User: The target is a helix-turn-helix transcriptional regulator from Puniceicoccales: MSNFSEVVREFVQRRGLTGSQLAEDIGLSAVAVSRIVTGQSKPRQVTLSRLMKRLCTSKEEEQMLIAAYESKGVEDLPLAPIVSEAANAQAEEERVRRFMEVKAQSIAFKRSVARELDKLGIPYRQEVIEKLVVTDFLLELGERRIALECKYNLHRDLEKSVISARLIREQFHCDQVYIVVPFYDEEGDSLDCEEEIRILPLQDLAEAINLENNE

The starting nanobody, numbered sequentially, is: QVQLQESGGGLVQAGGSLRLSCAASGHTFSIVVMGWFRQAPGKEREFVGAILRISPGTSYADSVKDRFTISRDNAKNTVYLEMNNLKPEDTAVYYCAAADDFLSLFRDPSGWDYWGQGTQVTVSS

This is the structural model for those sequences.
Amino acid sequence: MSNFSEVVREFVQRRGLTGSQLAEDIGLSAVAVSRIVTGQSKPRQVTLSRLMKRLCTSKEEEQMLIAAYESKGVEDLPLAPIVSEAANAQAEEERVRRFMEVKAQSIAFKRSVARELDKLGIPYRQEVIEKLVVTDFLLELGERRIALECKYNLHRDLEKSVISARLIREQFHCDQVYIVVPFYDEEGDSLDCEEEIRILPLQDLAEAINLENNE
Amino acid sequence: QVQLQESGGGLVQAGGSLRLSCAASGHTFSIVVMGWFRQAPGKEREFVGAILRISPGTSYADSVKDRFTISRDNAKNTVYLEMNNLKPEDTAVYYCAAADDFLSLFRDPSGWDYWGQGTQVTVSS
Repeated sequence: MSNFSEVVREFVQRRGLTGSQLAEDIGLSAVAVSRIVTGQSKPRQVTLSRLMKRLCTSKEEEQMLIAAYESKGVEDLPLAPIVSEAANAQAEEERVRRFMEVKAQSIAFKRSVARELDKLGIPYRQEVIEKLVVTDFLLELGERRIALECKYNLHRDLEKSVISARLIREQFHCDQVYIVVPFYDEEGDSLDCEEEIRILPLQDLAEAINLENNE
Repeated sequence: QVQLQESGGGLVQAGGSLRLSCAASGHTFSIVVMGWFRQAPGKEREFVGAILRISPGTSYADSVKDRFTISRDNAKNTVYLEMNNLKPEDTAVYYCAAADDFLSLFRDPSGWDYWGQGTQVTVSS
């Protein structure tokens, strides 16, 4: 079924991992892993990403894990009723499919950003982790540090994206954080935040990076 | 392999409205963006608008902003172009396009992987 802890346990079994081995591989304590696999806690997005990378070997498995994670927070509300009827199974399967499609698009978008950086000849590091904070791309341009945070679906949660960018800026000591998007409405309001956090559509990425590189 | 088929073109009076459809078939799972271009006689193919396949993100050419709307029906693998307040300058063959990769130069036709055959839209004064 789509209970997150059940899917995690199934995939751990498929990979032949012990709980301690999983904990070591994804940088968590054994207690934290135990709480995840028993359904006592729901991992944050950073931990979810590490779980997916360690446990999934196919798009189908990624789809199952993400769908279970996003199942309306049923696991986050232990008093919630069971969602396991046949009609609910059909609706849940549709929800899983849609979630997986969005996730696949987000991964494809990050690849497109990486390709643009490669074309520019700019050295970068991907998926950089420091003390529970993750950034999609970290660029060292002379004395400047630039982070890129890729958001395929920005308008869904602009405030959370800004909060995430602030954490990245502080943790990685960045001179600039760009929230990179596929499209950006030029008539939309600018971010109500620091000038060191800006929305950057993919079409402007090359220009922005070249300007940063010359400073 | 992806096939795109436009429909809904025709003759309409200035100020009128028209809705174009583009049905996608084949290996549509790989598509990340779909869009519309148009080509008037003797002119180059120009960008009209684009939509992300899954998320509601859209982008439009300035000339059609606030008059045209792109939407989609994922169950039918179909993208629509709603054209309102049509002008004679909108007369063109309208092409549906799709791509397997996000494009930094999405307004340039050369980056798009798949194209329909086009549907004629004629706006009379």

Expert: All structures and binding effects here are computed rather than measured.

User: Evaluate S55H in the binder's CDR2: better, worse or equivalent?

Expert: A far worse binder, by prediction. S55 sits against the target's Y152 and N153, with a backbone hydrogen bond to Y152 and another hydrogen bond to N153. Histidine yields no reliable pose, perhaps because its ring is too bulky here.

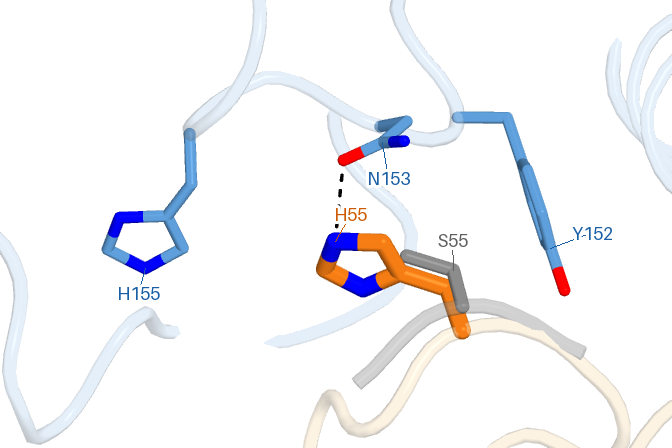
S55H beside target Y152, N153 and H155, with the old side chain gray, the new one orange and target residues blue. In every panel, a dashed line is a polar contact in that particular model; the text follows the consensus of the predictions, so the two can differ.

User: Is L52F, also in CDR2, likely to harm binding?

Expert: Yes, severe harm is predicted. L52 nestles against the target's Y152, P182 and F183. Phenylalanine is also hydrophobic, but the binder's placement becomes uncertain, suggesting that size and shape matter on this patch.

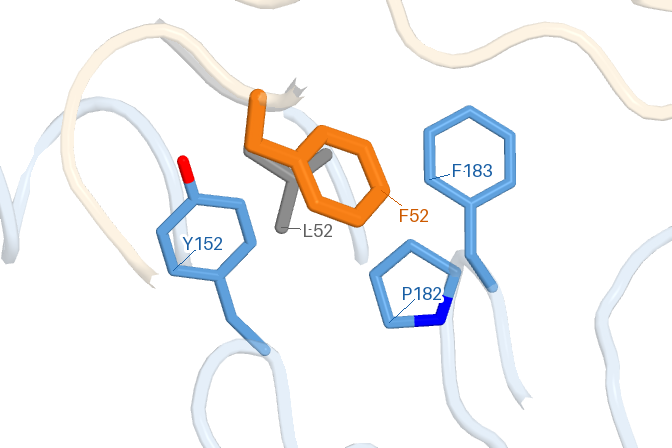
L52F beside target Y152, P182 and F183.

User: Is V32H in CDR1, with I54R and S55I in CDR2, an upgrade over the incumbent?

Expert: No, it's a large predicted downgrade. V32 touches target Q105, I54 lies along helical target residues E101, V102 and Q105, and S55 bonds to the nearby target loop. No convincing complex forms. All three side chains grow, so crowding is plausible, but no single change can be blamed.

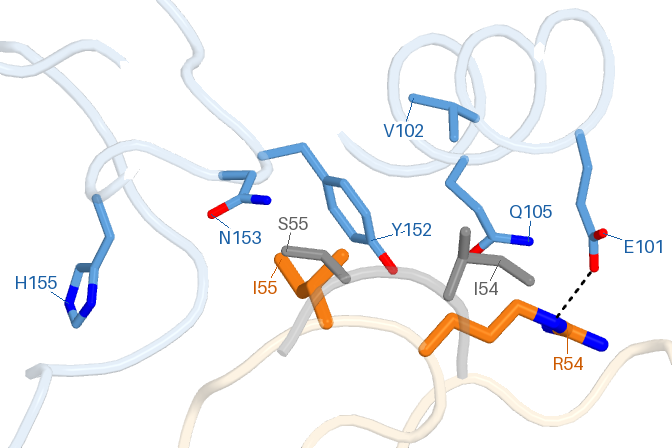
I54R and S55I among target E101, V102, Q105, Y152, N153 and H155.

User: Consider F29H in CDR1. Does it raise, lower or preserve binding?

Expert: It greatly raises predicted binding, making this variant the incumbent. Neither residue touches the target steadily, so direct contacts don't explain the gain. The pose shifts, however: binder L103 reaches target K119, and binder L105 meets target P182 and F183. Meanwhile, binder V33 and A50 leave F183, and binder S104 loses its hydrogen bond to target E116. The benefit may come from this reseating.

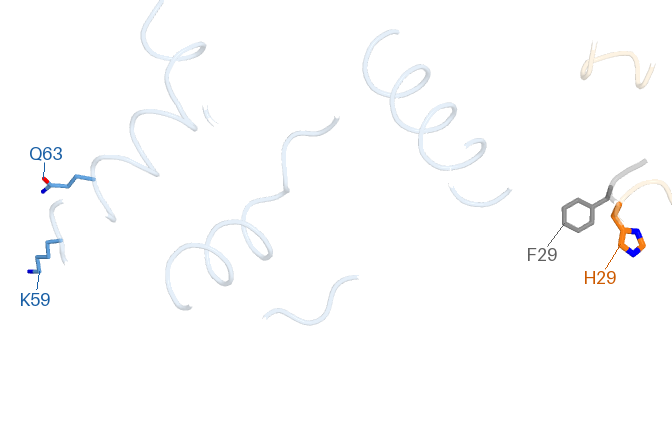
F29H with target K59 and Q63.

User: How does F106K in CDR3 look for binding?

Expert: Promising: predicted binding improves, and the change joins F29H in the incumbent. F106 rests on the target's E116, L202 and Q203. Lysine keeps the E116 contact and adds a salt bridge to it, which probably explains the gain. Binder L103 also picks up L202, while binder I31 loses its backbone hydrogen bond to target Q105.

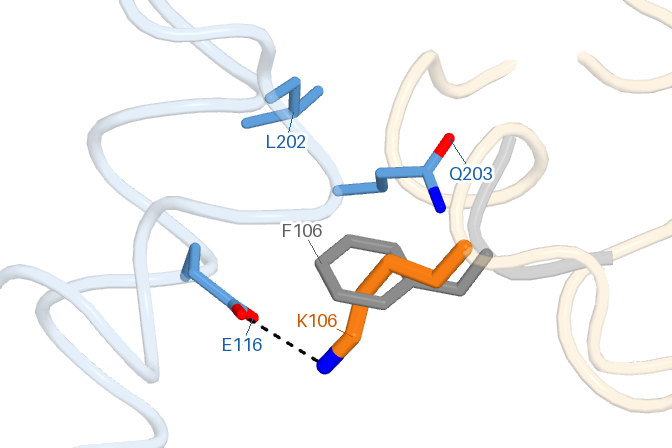
F106K beside target E116, L202 and Q203.

User: Is L103I in CDR3 a better, worse or equivalent binder?

Expert: Worse, by prediction. Leucine fits against the target's S112, R115, E116 and L202, whereas isoleucine only grazes S112, E116 and K119. Branching closer to the backbone seems to suit this helical surface less well.

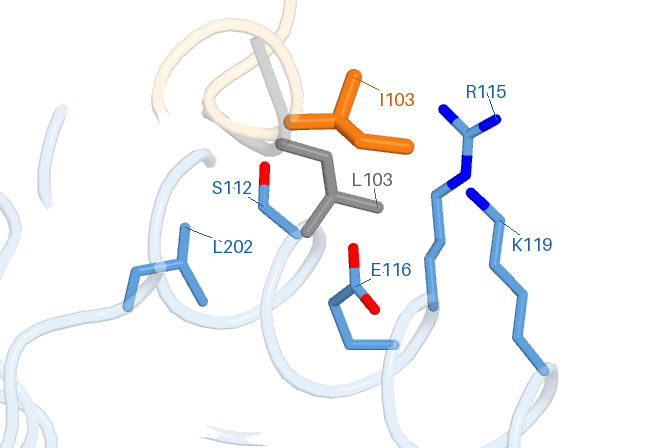
L103I beside target S112, R115, E116, K119 and L202.

User: Is R107S in CDR3 likely to hurt binding?

Expert: Yes, a large loss is expected. R107 only brushes target Q203, and serine makes no lasting contact. The damage may be indirect: binder L103 loses its packing against target S112, as does binder K106 against target E116, although binder I54 and F102 gain contacts.

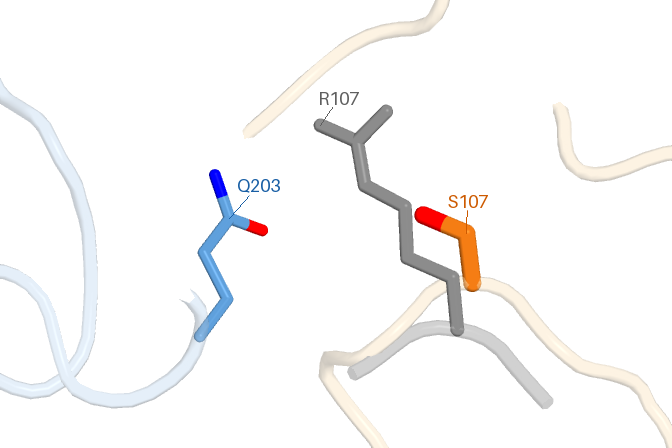
R107S near target Q203.

User: Is T58V in CDR2 an upgrade?

Expert: No, it's a predicted sideways move, and the incumbent keeps T58. These similarly shaped residues both just skim target F183, so the hydroxyl appears to matter little.

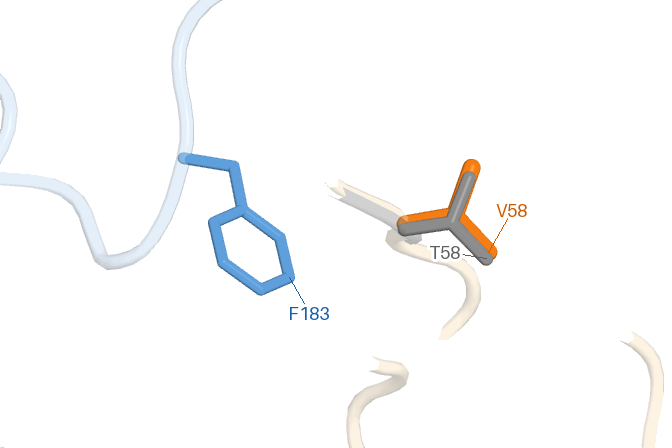
T58V near target F183.

User: Consider R107Y. Does binding rise, fall or hold?

Expert: Computed binding falls sharply. Tyrosine makes fuller contact with target Q203, but binder L103 loses packing against target S112 and R115, and binder K106 against target E116. Since serine causes similar losses, arginine may help hold CDR3 in shape.

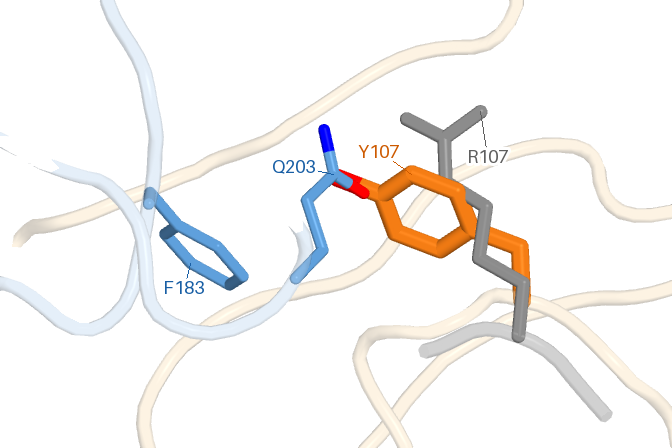
R107Y near target F183 and Q203.

User: How does G57L in CDR2 look together with F102T and L103Y in CDR3?

Expert: Very poor: predicted binding deteriorates steeply, with no dependable pose. G57 lightly touches target F183, while F102 sits among target A108, F109, S112 and Y152, next to binder L103. Disturbing that hydrophobic pair is a plausible cause, though this variant doesn't separate the changes.

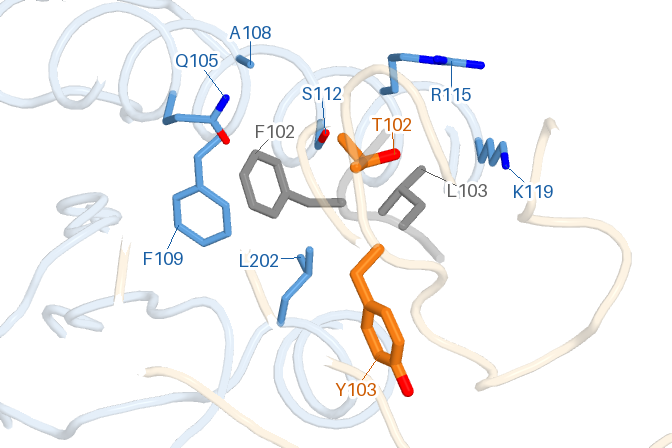
F102T and L103Y laid onto the incumbent's pose, with target A108, F109, S112, R115 and L202.

User: Evaluate V32L, I54N and D101Y, one in each CDR: better, worse or equivalent?

Expert: Far worse in the predictions. V32 and I54 cover the target helix around Q105, while D101 hydrogen-bonds to target S112 and forms a salt bridge with target R115. The variant finds no clear pose. Losing the charge at 101 or the hydrophobic surface at 54 could contribute, as could enlarging 32.

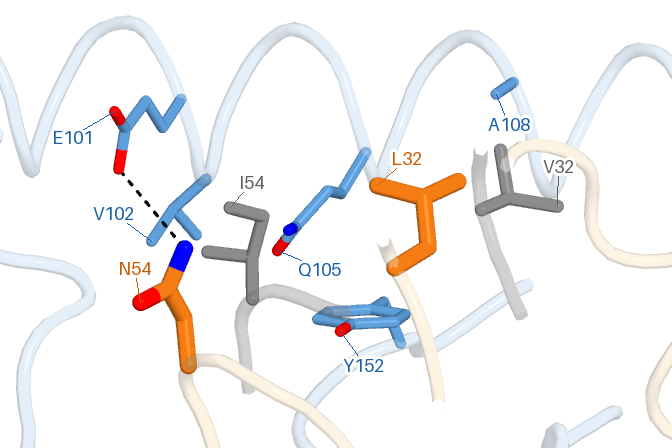
I54N and V32L among target E101, V102, Q105, A108 and Y152.

User: Is F102N alone likely to be harmful?

Expert: Yes, it is predicted to be very harmful. Small, polar asparagine replaces the ring that lies against target A108, F109, S112 and Y152, and the binder can no longer be placed reliably. That suggests F102 is a hydrophobic anchor.

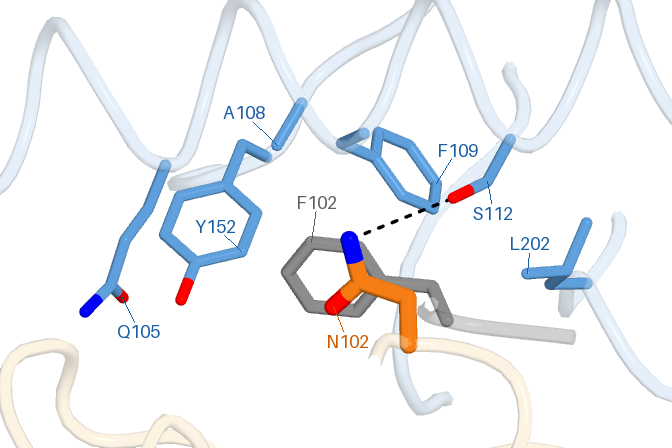
F102N among target A108, F109, S112 and Y152.

User: Are I54V, S55T and S59T, all in CDR2, an upgrade over the incumbent?

Expert: Yes, a predicted upgrade, and all three carry forward. V54 retains the target's E101, V102 and Q105, and T59 retains its F183. T55 keeps serine's contacts with target Y152, adds a hydrogen bond to it, and reaches target V102 and N153. Binder K106 also gains target Q203. Threonine's extra methyl may fill spare room while preserving a hydroxyl, but the credit belongs to the set.

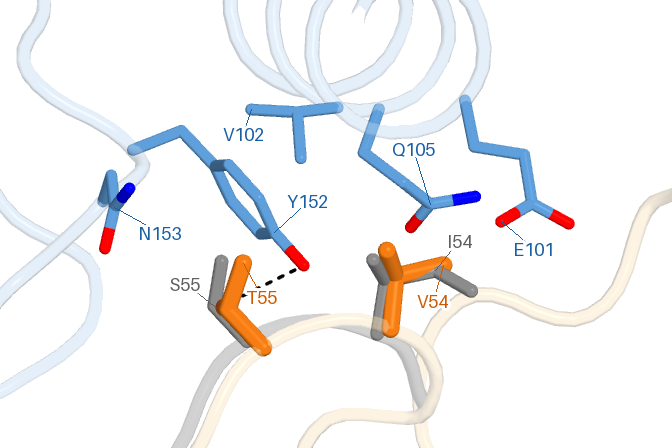
I54V and S55T among target E101, V102, Q105, Y152 and N153.

User: Does T55L raise, lower or preserve binding?

Expert: It lowers modelled binding greatly. Leucine leans on target Q105 and Y152 but gives up the hydrogen bonds to Y152 and the packing against target V102 and N153. Together with S55H, this suggests the site prefers a small residue bearing a hydroxyl.

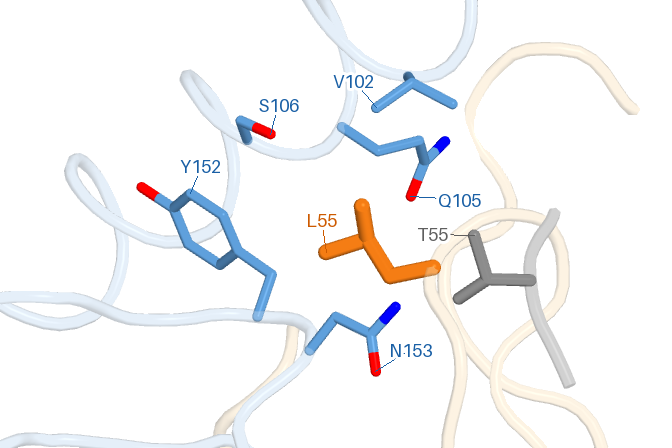
T55L beside target V102, Q105, S106, Y152 and N153.

User: How do I31L, G57W and F102L, spanning the three CDRs, look for binding?

Expert: Poor: expected binding drops steeply, and no trustworthy pose emerges. I31 only grazes target Q105, and G57 skims target L154, H155 and F183. Tryptophan may crowd that target loop, or leucine may underfill the space of F102's ring, but the effects can't be separated.

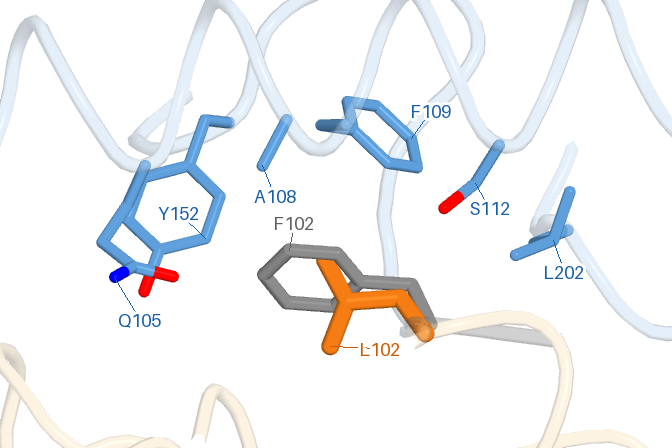
F102L among target A108, F109, S112 and Y152.

User: Evaluate F102Y: better, worse or equivalent?

Expert: A worse binder, as modelled. Tyrosine keeps target A108 and F109 and the backbone hydrogen bond to target S112, and adds a hydrogen bond to target Q105. However, its packing against S112 and target Y152 goes, binder V32 leaves Q105, and binder T55 loses its backbone bond to Y152. Accommodating the hydroxyl seems to unsettle the neighbors.

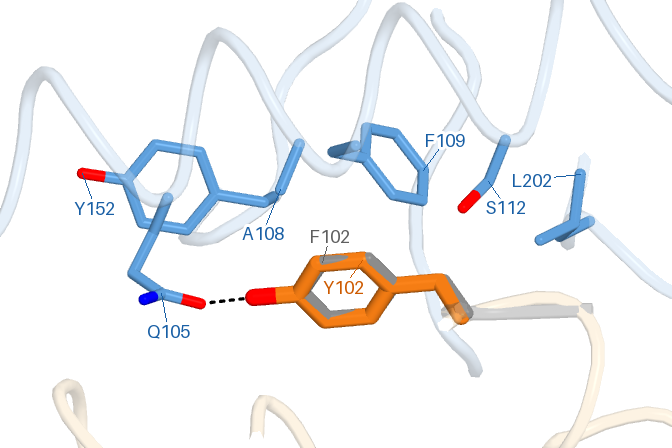
F102Y among target Q105, A108, F109, S112 and Y152.

User: Is L103I likely to harm binding in the current incumbent?

Expert: Yes, harm is predicted again. Leucine's close fit against target S112, R115, E116 and L202 gives way to glancing contacts. Binder T55 also loses its hydrogen bonds to target Y152, and binder K106 its packing against target E116. Leucine's shape appears to matter in both backgrounds.

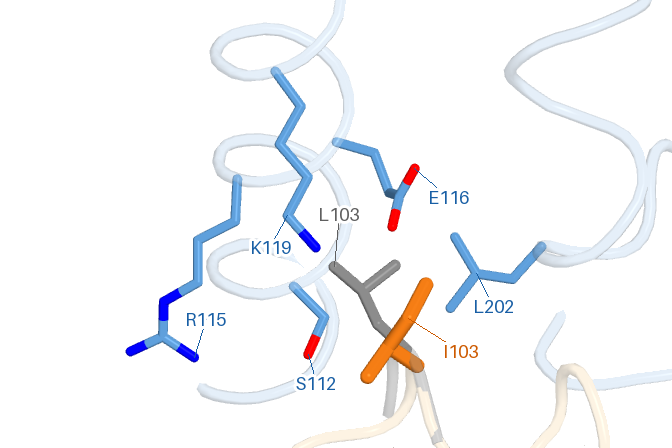
L103I beside target S112, R115, E116, K119 and L202.

User: Which design is best overall, and what does this target want?

Expert: The design with F29H, I54V, S55T, S59T and F106K has a confidently modelled interface and is predicted to bind far better than the start: QVQLQESGGGLVQAGGSLRLSCAASGHTHSIVVMGWFRQAPGKEREFVGAILRVTPGTTYADSVKDRFTISRDNAKNTVYLEMNNLKPEDTAVYYCAAADDFLSLKRDPSGWDYWGQGTQVTVSS

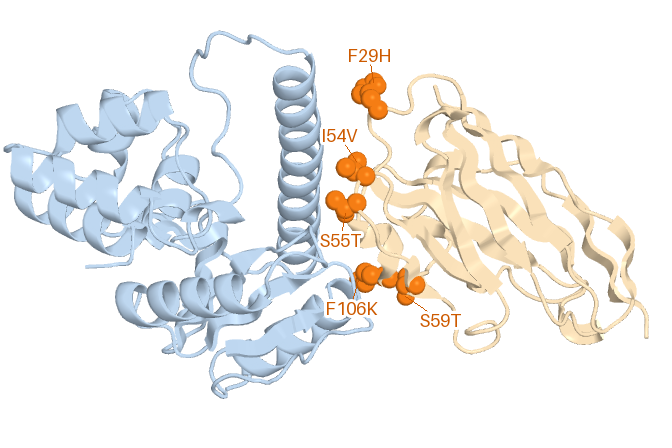
The final complex, with the target pale blue, the binder pale orange and side chains that differ from the start as orange spheres.

In CDR3, the predictions favor phenylalanine at 102 against target A108, F109 and Y152, and leucine at 103 against the target's S112 to E116 stretch and L202. Complementary charges flank them: binder D101 pairs with target R115, and binder K106 with target E116.

In CDR2, they favor compact residues: valine or isoleucine at 54 on the target helix, and threonine or serine at 55 beside target Y152. Binder L52, T59 and L105 cover the target's P182 and F183 patch. Binder H29 and R107 are favored despite little direct contact.

They disfavor extra bulk at binder positions 52 and 55, a small polar residue or an added hydroxyl at 102, isoleucine at 103, and serine or tyrosine at 107.